Engineer: The target is a CdiI immunity protein domain-containing protein from Pseudomonadota. Its site is a helical surface mixing acidic and hydrophobic side chains.
Target sequence: MSNDRFDQELFQRIDEVLLYHWDPDGIARDPVEREHYASFVPEIFSALLDDADGQRVMEILLLLETEFLGLSPRPSHARRVADILVDWRAVLEHKYTGASSY
Starting antibody Fv: VH: EVQLQQSGPVLVKPGASVKISCKASGYTFTSTDMHWVRQSNGKSLEWIGRISPKSGSTSYKHNFKDKASLTVDKSSSTAYMELHSLTSEDSAVYYCARWPLNYWGQGTTLTVSS VL: QAVVTQESALTTSPGETVTLTCRSSTGAITRFHSVNWVQEKPDHLFTGLIAGTSLRVPGVPARFSGSLIGDKAALTITGAQTEDEAIYFCALLDINTWVFGGGTKLTVL

Predicted starting complex, target first:
């Protein structure tokens, strides 16, 4: 895993977005449960780097909701969460363009 | 219920190309990536690459970028891997596996022999 | 690129708890890494056990659990069964590529 400041901050933002915006089990306020979503962050990070419009991210969220968590899919919600993440990637790309990637 | 059915074993000469198929059933084919992995005799598994059935986008491990080409046919729910310029070092069992690597095909044995 | 290392072989007995480990050459495996665990049984029968380091694949027996222990990822079988005799691979996500360990052959006597 890279120690690049872009990578570190993007991981942090993904972790927060999954917990506070996606949060399909409603566990955002329980400190013990916050680590539950950390297992998805690396896959979301990987998908977000490859995926200009967040489509892969949305598909990952829907699969996790249904196959791993046993929940009904929420496509519109997953789309909104993916959009937030794409926006964060763009913000952080601008913030760290060339400066920390060397 | 999820099944990945691969094409049968292949014996070819060095320099040939082959195309291995992986037909998916029991889930929505376009809902997740298909991954390809090989196992050489006496060696660990090697990840080759992945393809999104929805968009067709691909990623490859760097040493397979010129060796493998991944495609899909959405209408038949089938993923394909074409392997190029085969040598005896490419003899292995090749697997498709859907993300997150929880369901695997039965494997396709490739033998490259002069 | 990371080199992923596993024990080559472990022996256990029915009812015992056994832990298989997965280590990366590039540093500690943390909660921000993803490690999958896959079981290979005879005749190339592969099935996934754990995804995302700790998430049990639906249908996998509860005796299988994934975790982090120190700097390593771990697969723990609590109360091993004779049918658990198999080869176990870990796969580590390194940015956009997966790297497999060499596999651990588990013998259950």
């Amino acid at each position: 895993m890279s120690n690049d400041r872009f990578d570190q901050e993007l991981f942090q933002r993904i972790d927060e977005v999954l917990l506070y915006h996606w949060d399909p089990d409603g566990i955002a306020r329980d400190p013990v449960e916050r680590e539950h979503y950390a297992s998805f962050v690396p896959e979301i990070f990987s998908a977000l780097l490859d995926d200009a419009d967040g489509q892969r991210v949305m598909e990952i969220l829907l699969l996790l909701e249904t196959e791993f968590l046993g929940l009904s899919p929420r496509p519109s919600h997953a789309r909104r969460v993916a959009d937030i993440l794409v926006d964060w990637r763009a913000v952080l790309e601008h913030k760290y363009t060339g400066a920390s990637s060397y | 219920e999820v099944q990945l059915q691969q094409s049968g074993p292949v014996l070819v000469k060095p320099g040939a190309s082959v195309k291995i198929s992986c037909k998916a059933s029991g889930y929505t084919f376009t809902s997740t990536d298909m991954h390809w992995v090989r196992q050489s005799n006496g060696k660990s598994l090697e990840w080759i690459g992945r393809i999104s059935p929805k968009s067709g986008s691909t990623s490859y491990k760097h040493n397979f970028k010129d060796k493998a080409s991944l495609t899909v046919d959405k209408s038949s729910s089938t993923a394909y891997m074409e392997l190029h310029s085969l040598t005896s070092e490419d003899s292995a069992v090749y697997y498709c596996a859907r993300w997150p690597l929880n369901y695997w095909g039965q494997g396709t044995t490739l033998t490259v022999s002069s | 690129q990371a080199v992923v290392t596993q024990e080559s072989a472990l022996t256990t007995s029915p009812g015992e708890t056994v832990t298989l480990t997965c280590r990366s050459s590039t540093g500690a495996i943390t909660r921000f890494h993803s490690v999958n665990w896959v079981q290979e049984k005879p005749d190339h029968l592969f099935t996934g056990l754990i995804a995302g380091t700790s998430l049990r694949v639906p249908g996998v027996p509860a005796r299988f659990s994934g975790s982090l222990i120190g700097d390593k990822a771990a697969l723990t079988i609590t109360g091993a069964q004779t049918e658990d005799e198999a080869i176990y691979f870990c796969a580590l996500l390194d940015i956009n590529t997966w790297v497999f360990g060499g596999g651990t052959k588990l013998t259950v006597l």

Analyst: Structures and outcomes here are computed, not measured. Numbering runs sequentially along each chain, and residues without a chain label are the target's. Each variant modifies the working design, replacing it only when binding is predicted to improve.

Engineer: Heavy-chain Ser59 hydrogen-bonds to Asp50; light-chain Asn96 grazes Ser46 and Asp50. What if they become Glu and Asp, respectively?

Analyst: That is predicted to impair binding. The glutamate sits near Asp50, suggesting repulsion, while the aspartate only brushes Ser46.

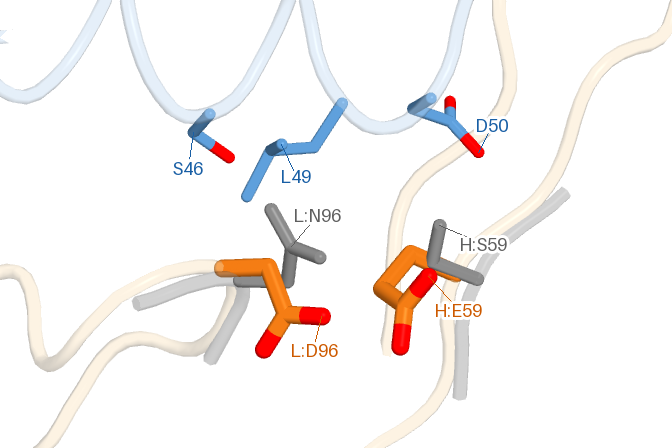
Heavy-chain Ser59 to Glu and light-chain Asn96 to Asp, old side chains gray and new orange, with target Ser46 and Asp50 blue. Only one of the repeated predictions is pictured each time, with dashes for its possible hydrogen bonds; a bond that most other predictions lack is treated as absent in the text.

Engineer: And heavy-chain Ser31 and Lys54 both to Gly? The serine skims Glu59; the lysine rests against Gln55.

Analyst: Binding is predicted to improve, so both carry forward. The Gln55 contact goes, while heavy-chain Trp99 and light-chain Ala51 reach Phe40. Glycine's flexibility may let the loops settle differently.

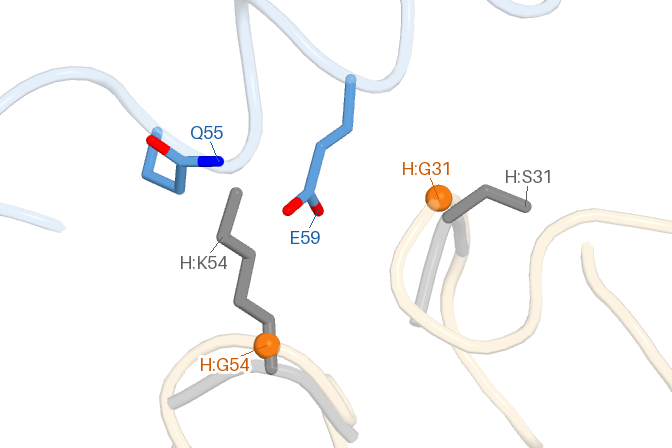
Heavy-chain Ser31 and Lys54 to Gly, with Gln55 and Glu59.

Engineer: What about heavy-chain Ser57, grazing Asp51, to Gly, and light-chain Arg31, salt-bridged to Asp15, to Phe?

Analyst: Predicted binding is essentially unchanged, and neither stays. Glycine makes no lasting contact and phenylalanine skims Phe11 and Pro42, so that bridge may be dispensable.

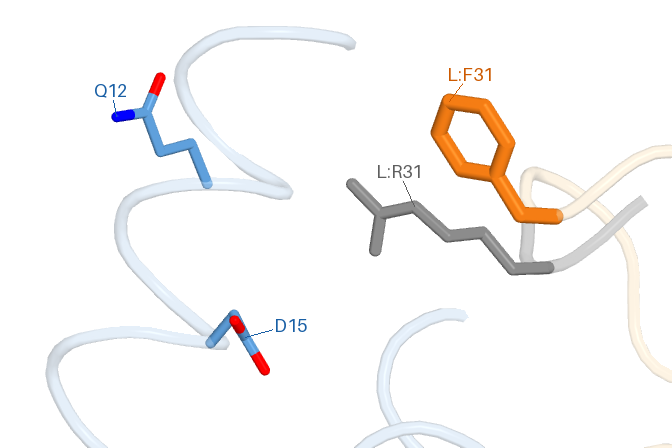
Light-chain Arg31 to Phe, with Gln12 and Asp15.

Engineer: Heavy-chain Thr30 to Ser and light-chain Ser54 to Asn? The originals lightly touch Glu59 and Ser39, respectively.

Analyst: The pair is predicted to improve binding and joins the working design. The asparagine hydrogen-bonds to Ser39, and heavy-chain Ser52 to Glu59. Better polar pairing may explain it, though neither mutation is isolated.

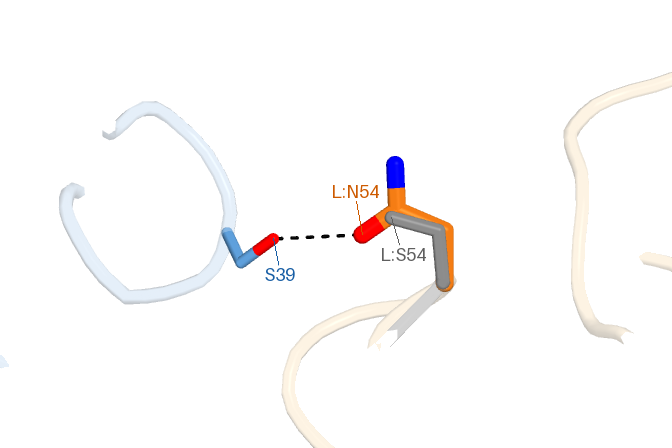
Light-chain Ser54 to Asn, with Ser39.

Engineer: Heavy-chain Gly31 to Asn, Ser55 to Leu and Asn102 to Ser? Currently they brush Glu59, lean on Gln55 and graze Glu67, respectively.

Analyst: These are predicted to impair binding severely. Asparagine meets Thr66, leucine spans Gln55 and Glu59, and serine holds nothing. The pose shifts and heavy-chain Ser52 loses Arg56 and Glu59, a plausible cost.

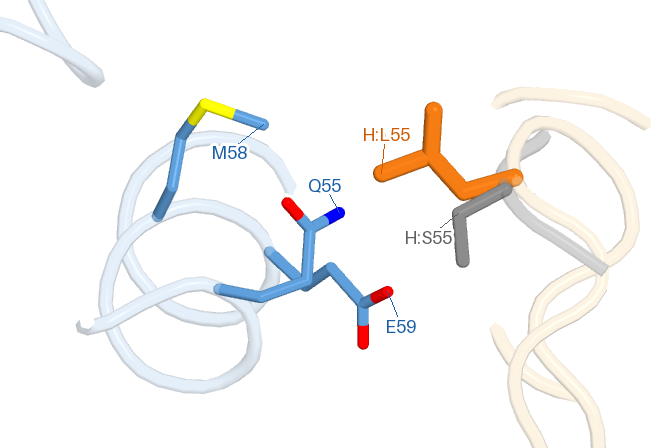
Heavy-chain Ser55 to Leu, with Gln55 and Glu59, the old binder overlaid on the new pose.

Engineer: How about heavy-chain Gly54, skimming Glu59, to Glu, and heavy-chain Pro100, against Phe68, to Leu?

Analyst: A large impairment of binding is predicted. Leucine keeps Phe68 and adds Glu43, but heavy-chain Ser52 loses its Glu59 bond. Placing an acid beside Glu59 or removing proline's rigidity could be responsible.

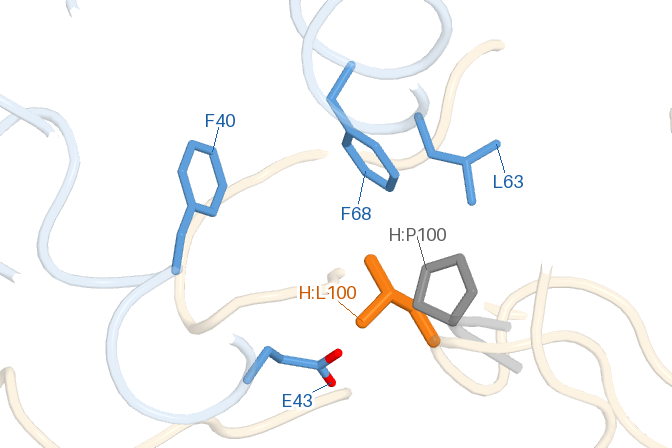
Heavy-chain Pro100 to Leu, with Glu43 and Phe68.

Engineer: Heavy-chain Ser55 to Leu, with light-chain Asn54 and Asn96 both to Ser? The originals respectively contact Gln55, bond to Ser39, and graze Ser46 and Asp50.

Analyst: This variant is predicted to impair binding. Those contacts persist, offering no explanation, although light-chain Ala51 leaves Phe40.

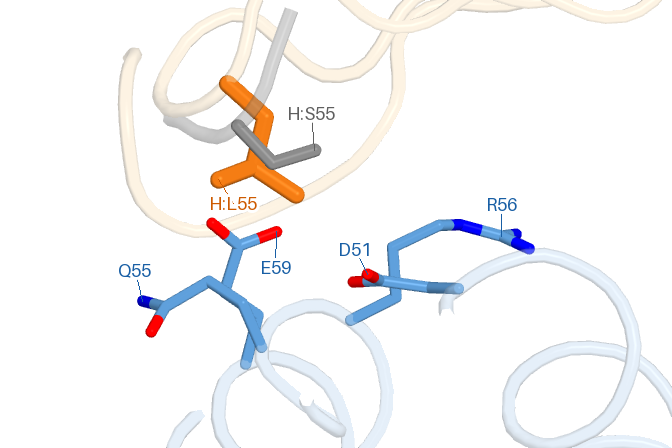
Heavy-chain Ser55 to Leu, with Gln55 and Arg56.

Engineer: Suppose heavy-chain Gly54, brushing Glu59, becomes Arg, and light-chain Phe32, against Phe11, becomes Leu?

Analyst: Predicted binding is impaired, even though arginine meets Gln55 and salt-bridges Glu59. Leucine retains Phe11, but heavy-chain Ser52 loses Arg56 and Glu59. The bridge may merely displace existing contacts, or the aromatic ring may be missed.

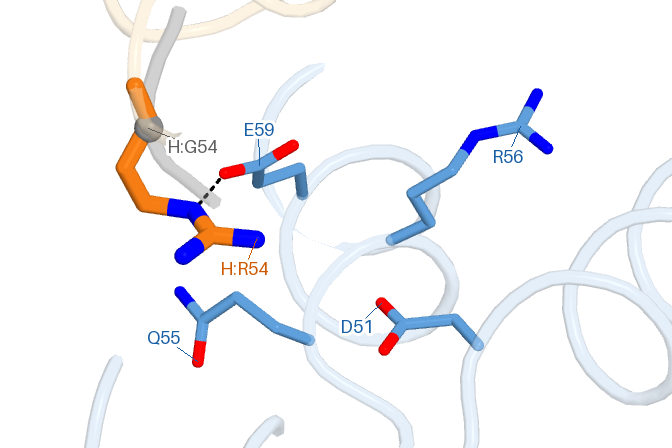
Heavy-chain Gly54 to Arg, with Gln55 and Glu59.

Engineer: Light-chain Asn54 to Ser and Ile95 to Gly? The asparagine bonds to Ser39; the isoleucine has a backbone hydrogen bond with Ser46.

Analyst: Together they are predicted to impair binding. Both bonds fade to glancing contacts, and glycine may loosen the loop facing Ser46.

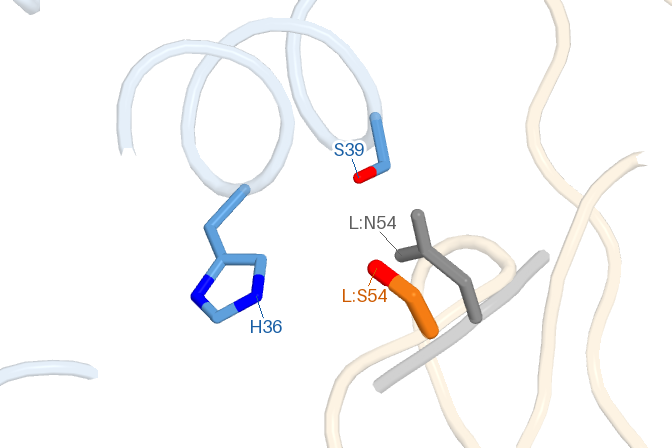
Light-chain Asn54 to Ser, with His36 and Ser39.

Engineer: Heavy-chain Ser52 to Asn, plus light-chain His33 to Asp and Asn96 to Ser? The serine contacts Arg56 and bonds to Glu59; histidine skims Pro42, and asparagine Ser46 and Asp50.

Analyst: The prediction is impaired binding. The new asparagine keeps the Glu59 bond but not the Arg56 packing, while the light-chain contacts stay faint. Serine's compactness may matter here.

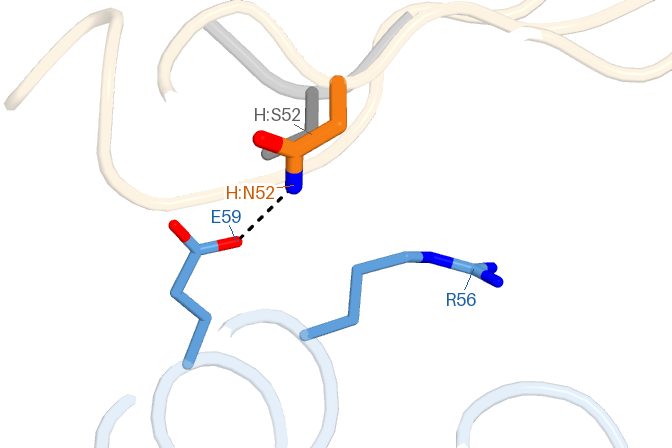
Heavy-chain Ser52 to Asn, with Arg56 and Glu59.

Engineer: What of heavy-chain Ser55, against Gln55, to Asp, and light-chain Gly52, grazing Ser39 and Phe40, to Glu?

Analyst: They are predicted to impair binding greatly. Glutamate gains Phe40 packing and a backbone bond with Ser39 but approaches Glu43; aspartate lands near Asp51 and Asp53. Repulsion probably outweighs the gains.

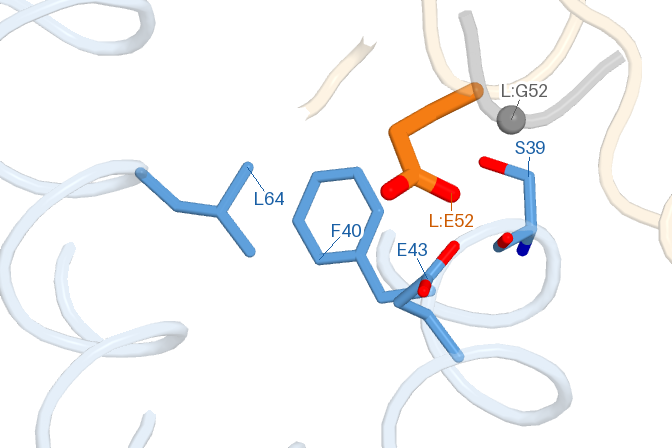
Light-chain Gly52 to Glu, with Ser39, Phe40 and Glu43.

Engineer: Heavy-chain Arg98 to Leu, with light-chain Ser34 to Asn and Ile95 to Leu? Arginine salt-bridges Glu67, serine lies against Pro42 and Glu43, and isoleucine bonds to Ser46.

Analyst: Binding is predicted to be impaired. In a shifted pose, asparagine hydrogen-bonds to Glu43 and Ser46, but neither leucine holds the target. Losing the Glu67 bridge may contribute.

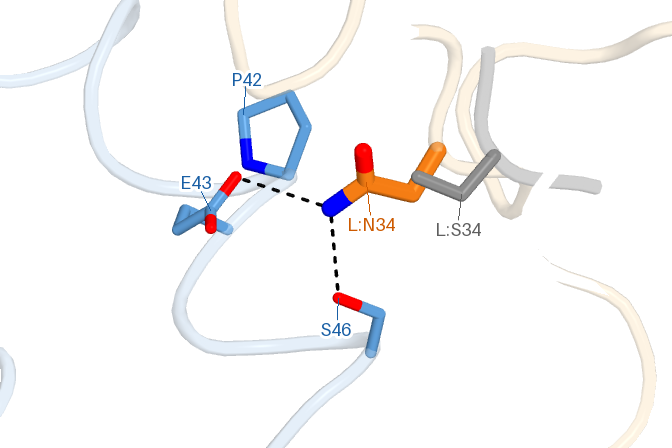
Light-chain Ser34 to Asn, with Glu43 and Ser46, the old binder overlaid on the new pose.

Engineer: Heavy-chain Ser30 to Thr and Asp33 to Ser, plus light-chain Asn54 to Ser? These respectively skim Glu59, salt-bridge Arg56 and bond to Ser39.

Analyst: The combination is predicted to impair binding. The Arg56 bridge becomes a hydrogen bond while the other named contacts survive, suggesting that charge matters there.

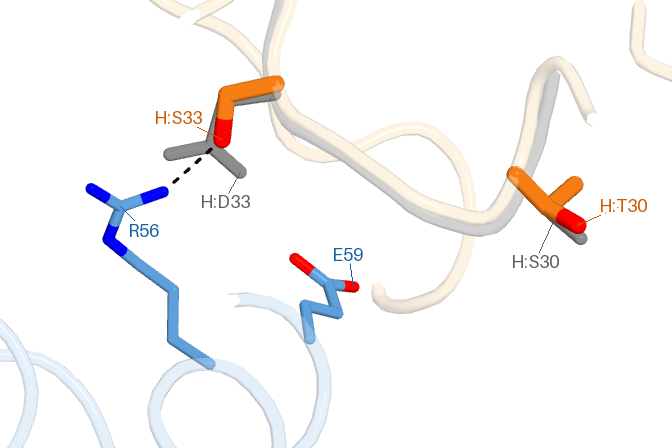
Heavy-chain Asp33 to Ser and Ser30 to Thr, with Arg56 and Glu59.

Engineer: And heavy-chain Thr32, against Leu63, to Asn, with light-chain Ser34, against Pro42 and Glu43, to Tyr?

Analyst: Predicted binding is severely impaired. No reliable pose emerges, so contacts cannot explain it; crowding by tyrosine is only a guess.

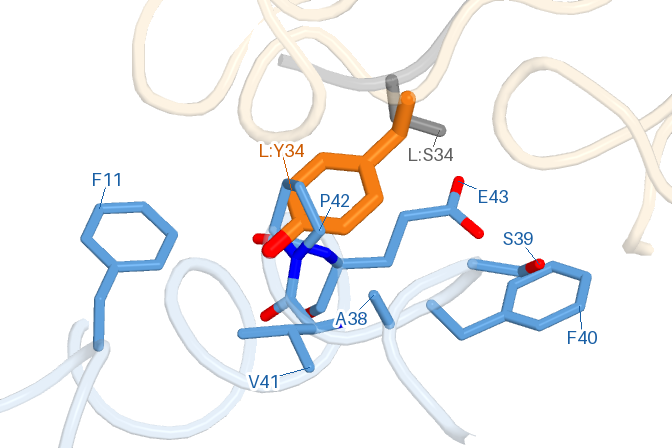
Light-chain Ser34 to Tyr, overlaid on the earlier pose, with Pro42 and Glu43.

Engineer: Heavy-chain Arg50 to Gln, with light-chain Arg31 to His and Phe32 to Ile? The first lies against Arg56 despite their like charges, the second salt-bridges Asp15 and Glu35, and the third contacts Phe11.

Analyst: This is predicted to impair binding. Glutamine only brushes Arg56, histidine loses the bridges, and isoleucine keeps Phe11. Lost packing may outweigh any relief from repulsion.

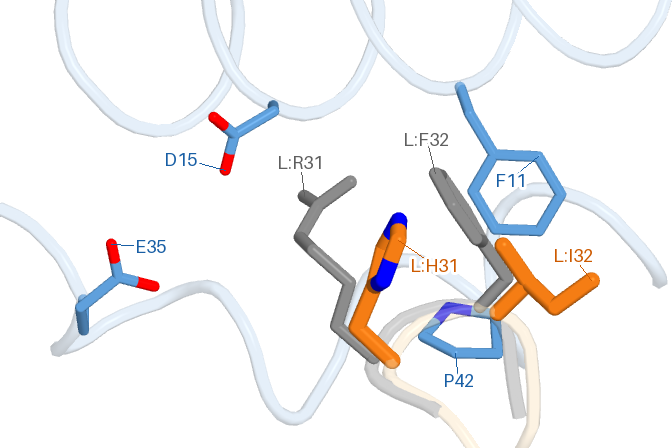
Light-chain Phe32 to Ile and Arg31 to His, with Phe11, Asp15 and Glu35.

Engineer: Heavy-chain Thr32 to Lys and Ser57 to Trp, plus light-chain Pro58 to Ile? They respectively contact Leu63, graze Arg56 and rest on Phe68.

Analyst: The prediction is sharply impaired binding. Lysine keeps Leu63, tryptophan covers Asp50 and Arg56, and isoleucine moves to Glu67. Heavy-chain Arg50 loses its Arg56 packing and heavy-chain Ser59 its Asp50 bond, possibly through crowding.

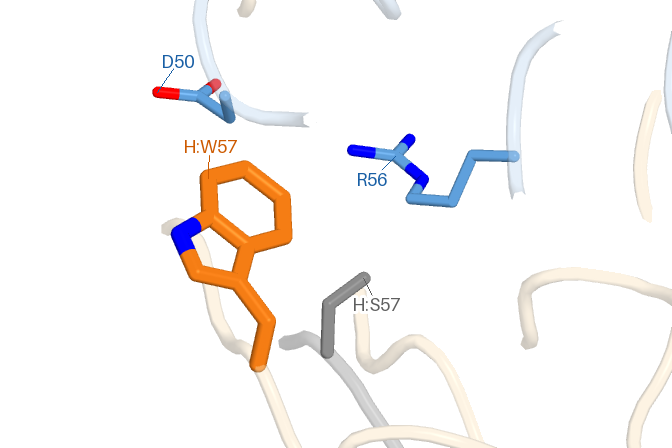
Heavy-chain Ser57 to Trp, with Asp50 and Arg56.

Engineer: Light-chain Phe32 to Tyr, Ser34 to Asn and Asn54 to Ser? Phenylalanine contacts Phe11, serine meets Pro42 and Glu43, and asparagine bonds to Ser39.

Analyst: These are predicted to improve binding, and all stay. Tyrosine nestles against Asp7, Gln8, Phe11 and Phe45; the new asparagine hydrogen-bonds to Glu43 and Ser46; serine just brushes Ser39. Broader packing and the amide's bonds plausibly outweigh hydrogen bonds lost elsewhere, though individual credit is uncertain.

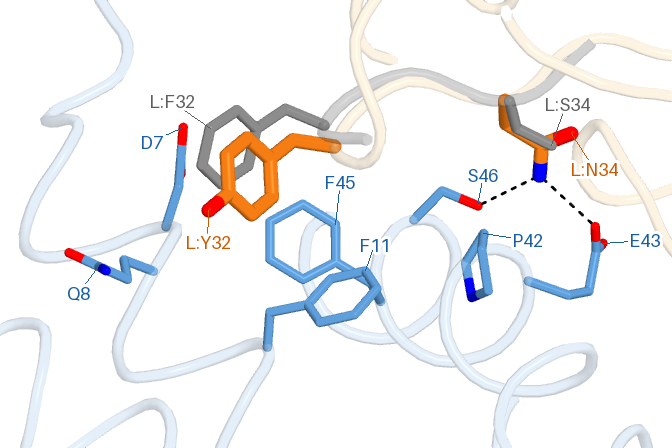
Light-chain Phe32 to Tyr and Ser34 to Asn, with Phe11, Glu43, Phe45 and Ser46, the old binder overlaid on the new pose.

Engineer: Which design leads overall?

Analyst: That variant, with greatly improved predicted binding over the start. It carries heavy-chain Ser30, Gly31 and Gly54, and light-chain Tyr32 and Asn34; light-chain position 54 is serine again.
Its sequence: VH: EVQLQQSGPVLVKPGASVKISCKASGYTFSGTDMHWVRQSNGKSLEWIGRISPGSGSTSYKHNFKDKASLTVDKSSSTAYMELHSLTSEDSAVYYCARWPLNYWGQGTTLTVSS VL: QAVVTQESALTTSPGETVTLTCRSSTGAITRYHNVNWVQEKPDHLFTGLIAGTSLRVPGVPARFSGSLIGDKAALTITGAQTEDEAIYFCALLDINTWVFGGGTKLTVL

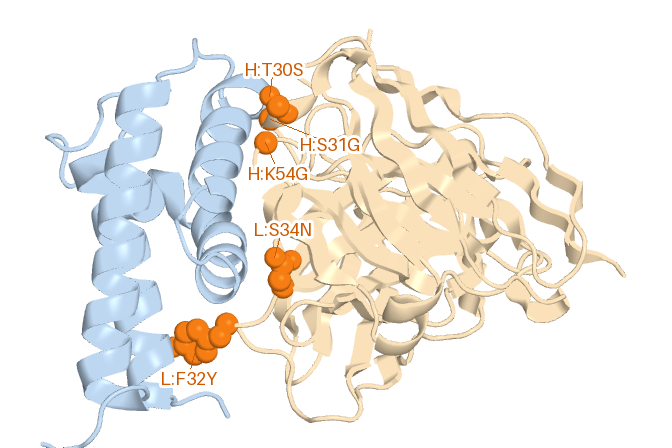
The final complex, target pale blue and binder pale orange, with side chains differing from the start as orange spheres.

Engineer: What does this target want from a binder?

Analyst: Mutations came in groups, so individual preferences are inferences. The predictions favor an aromatic at light-chain 32 against Phe11, and a modestly sized hydrogen-bonding side chain at light-chain 34 facing Glu43 and Ser46. They favor keeping heavy-chain Thr32, Trp99 and Pro100, with light-chain Leu55 and Pro58, over the hydrophobic patch of Phe40, Leu63 and Phe68. Heavy-chain Asp33, Arg50 and Arg98 supply opposite charges for Arg56, Asp50 and Glu67, respectively.

They also favor small residues at heavy-chain 52, 54, 55 and 57. They disfavor bulk in that loop and new acids facing Glu43, Asp50, Asp51 or Asp53, even where those bring extra contacts.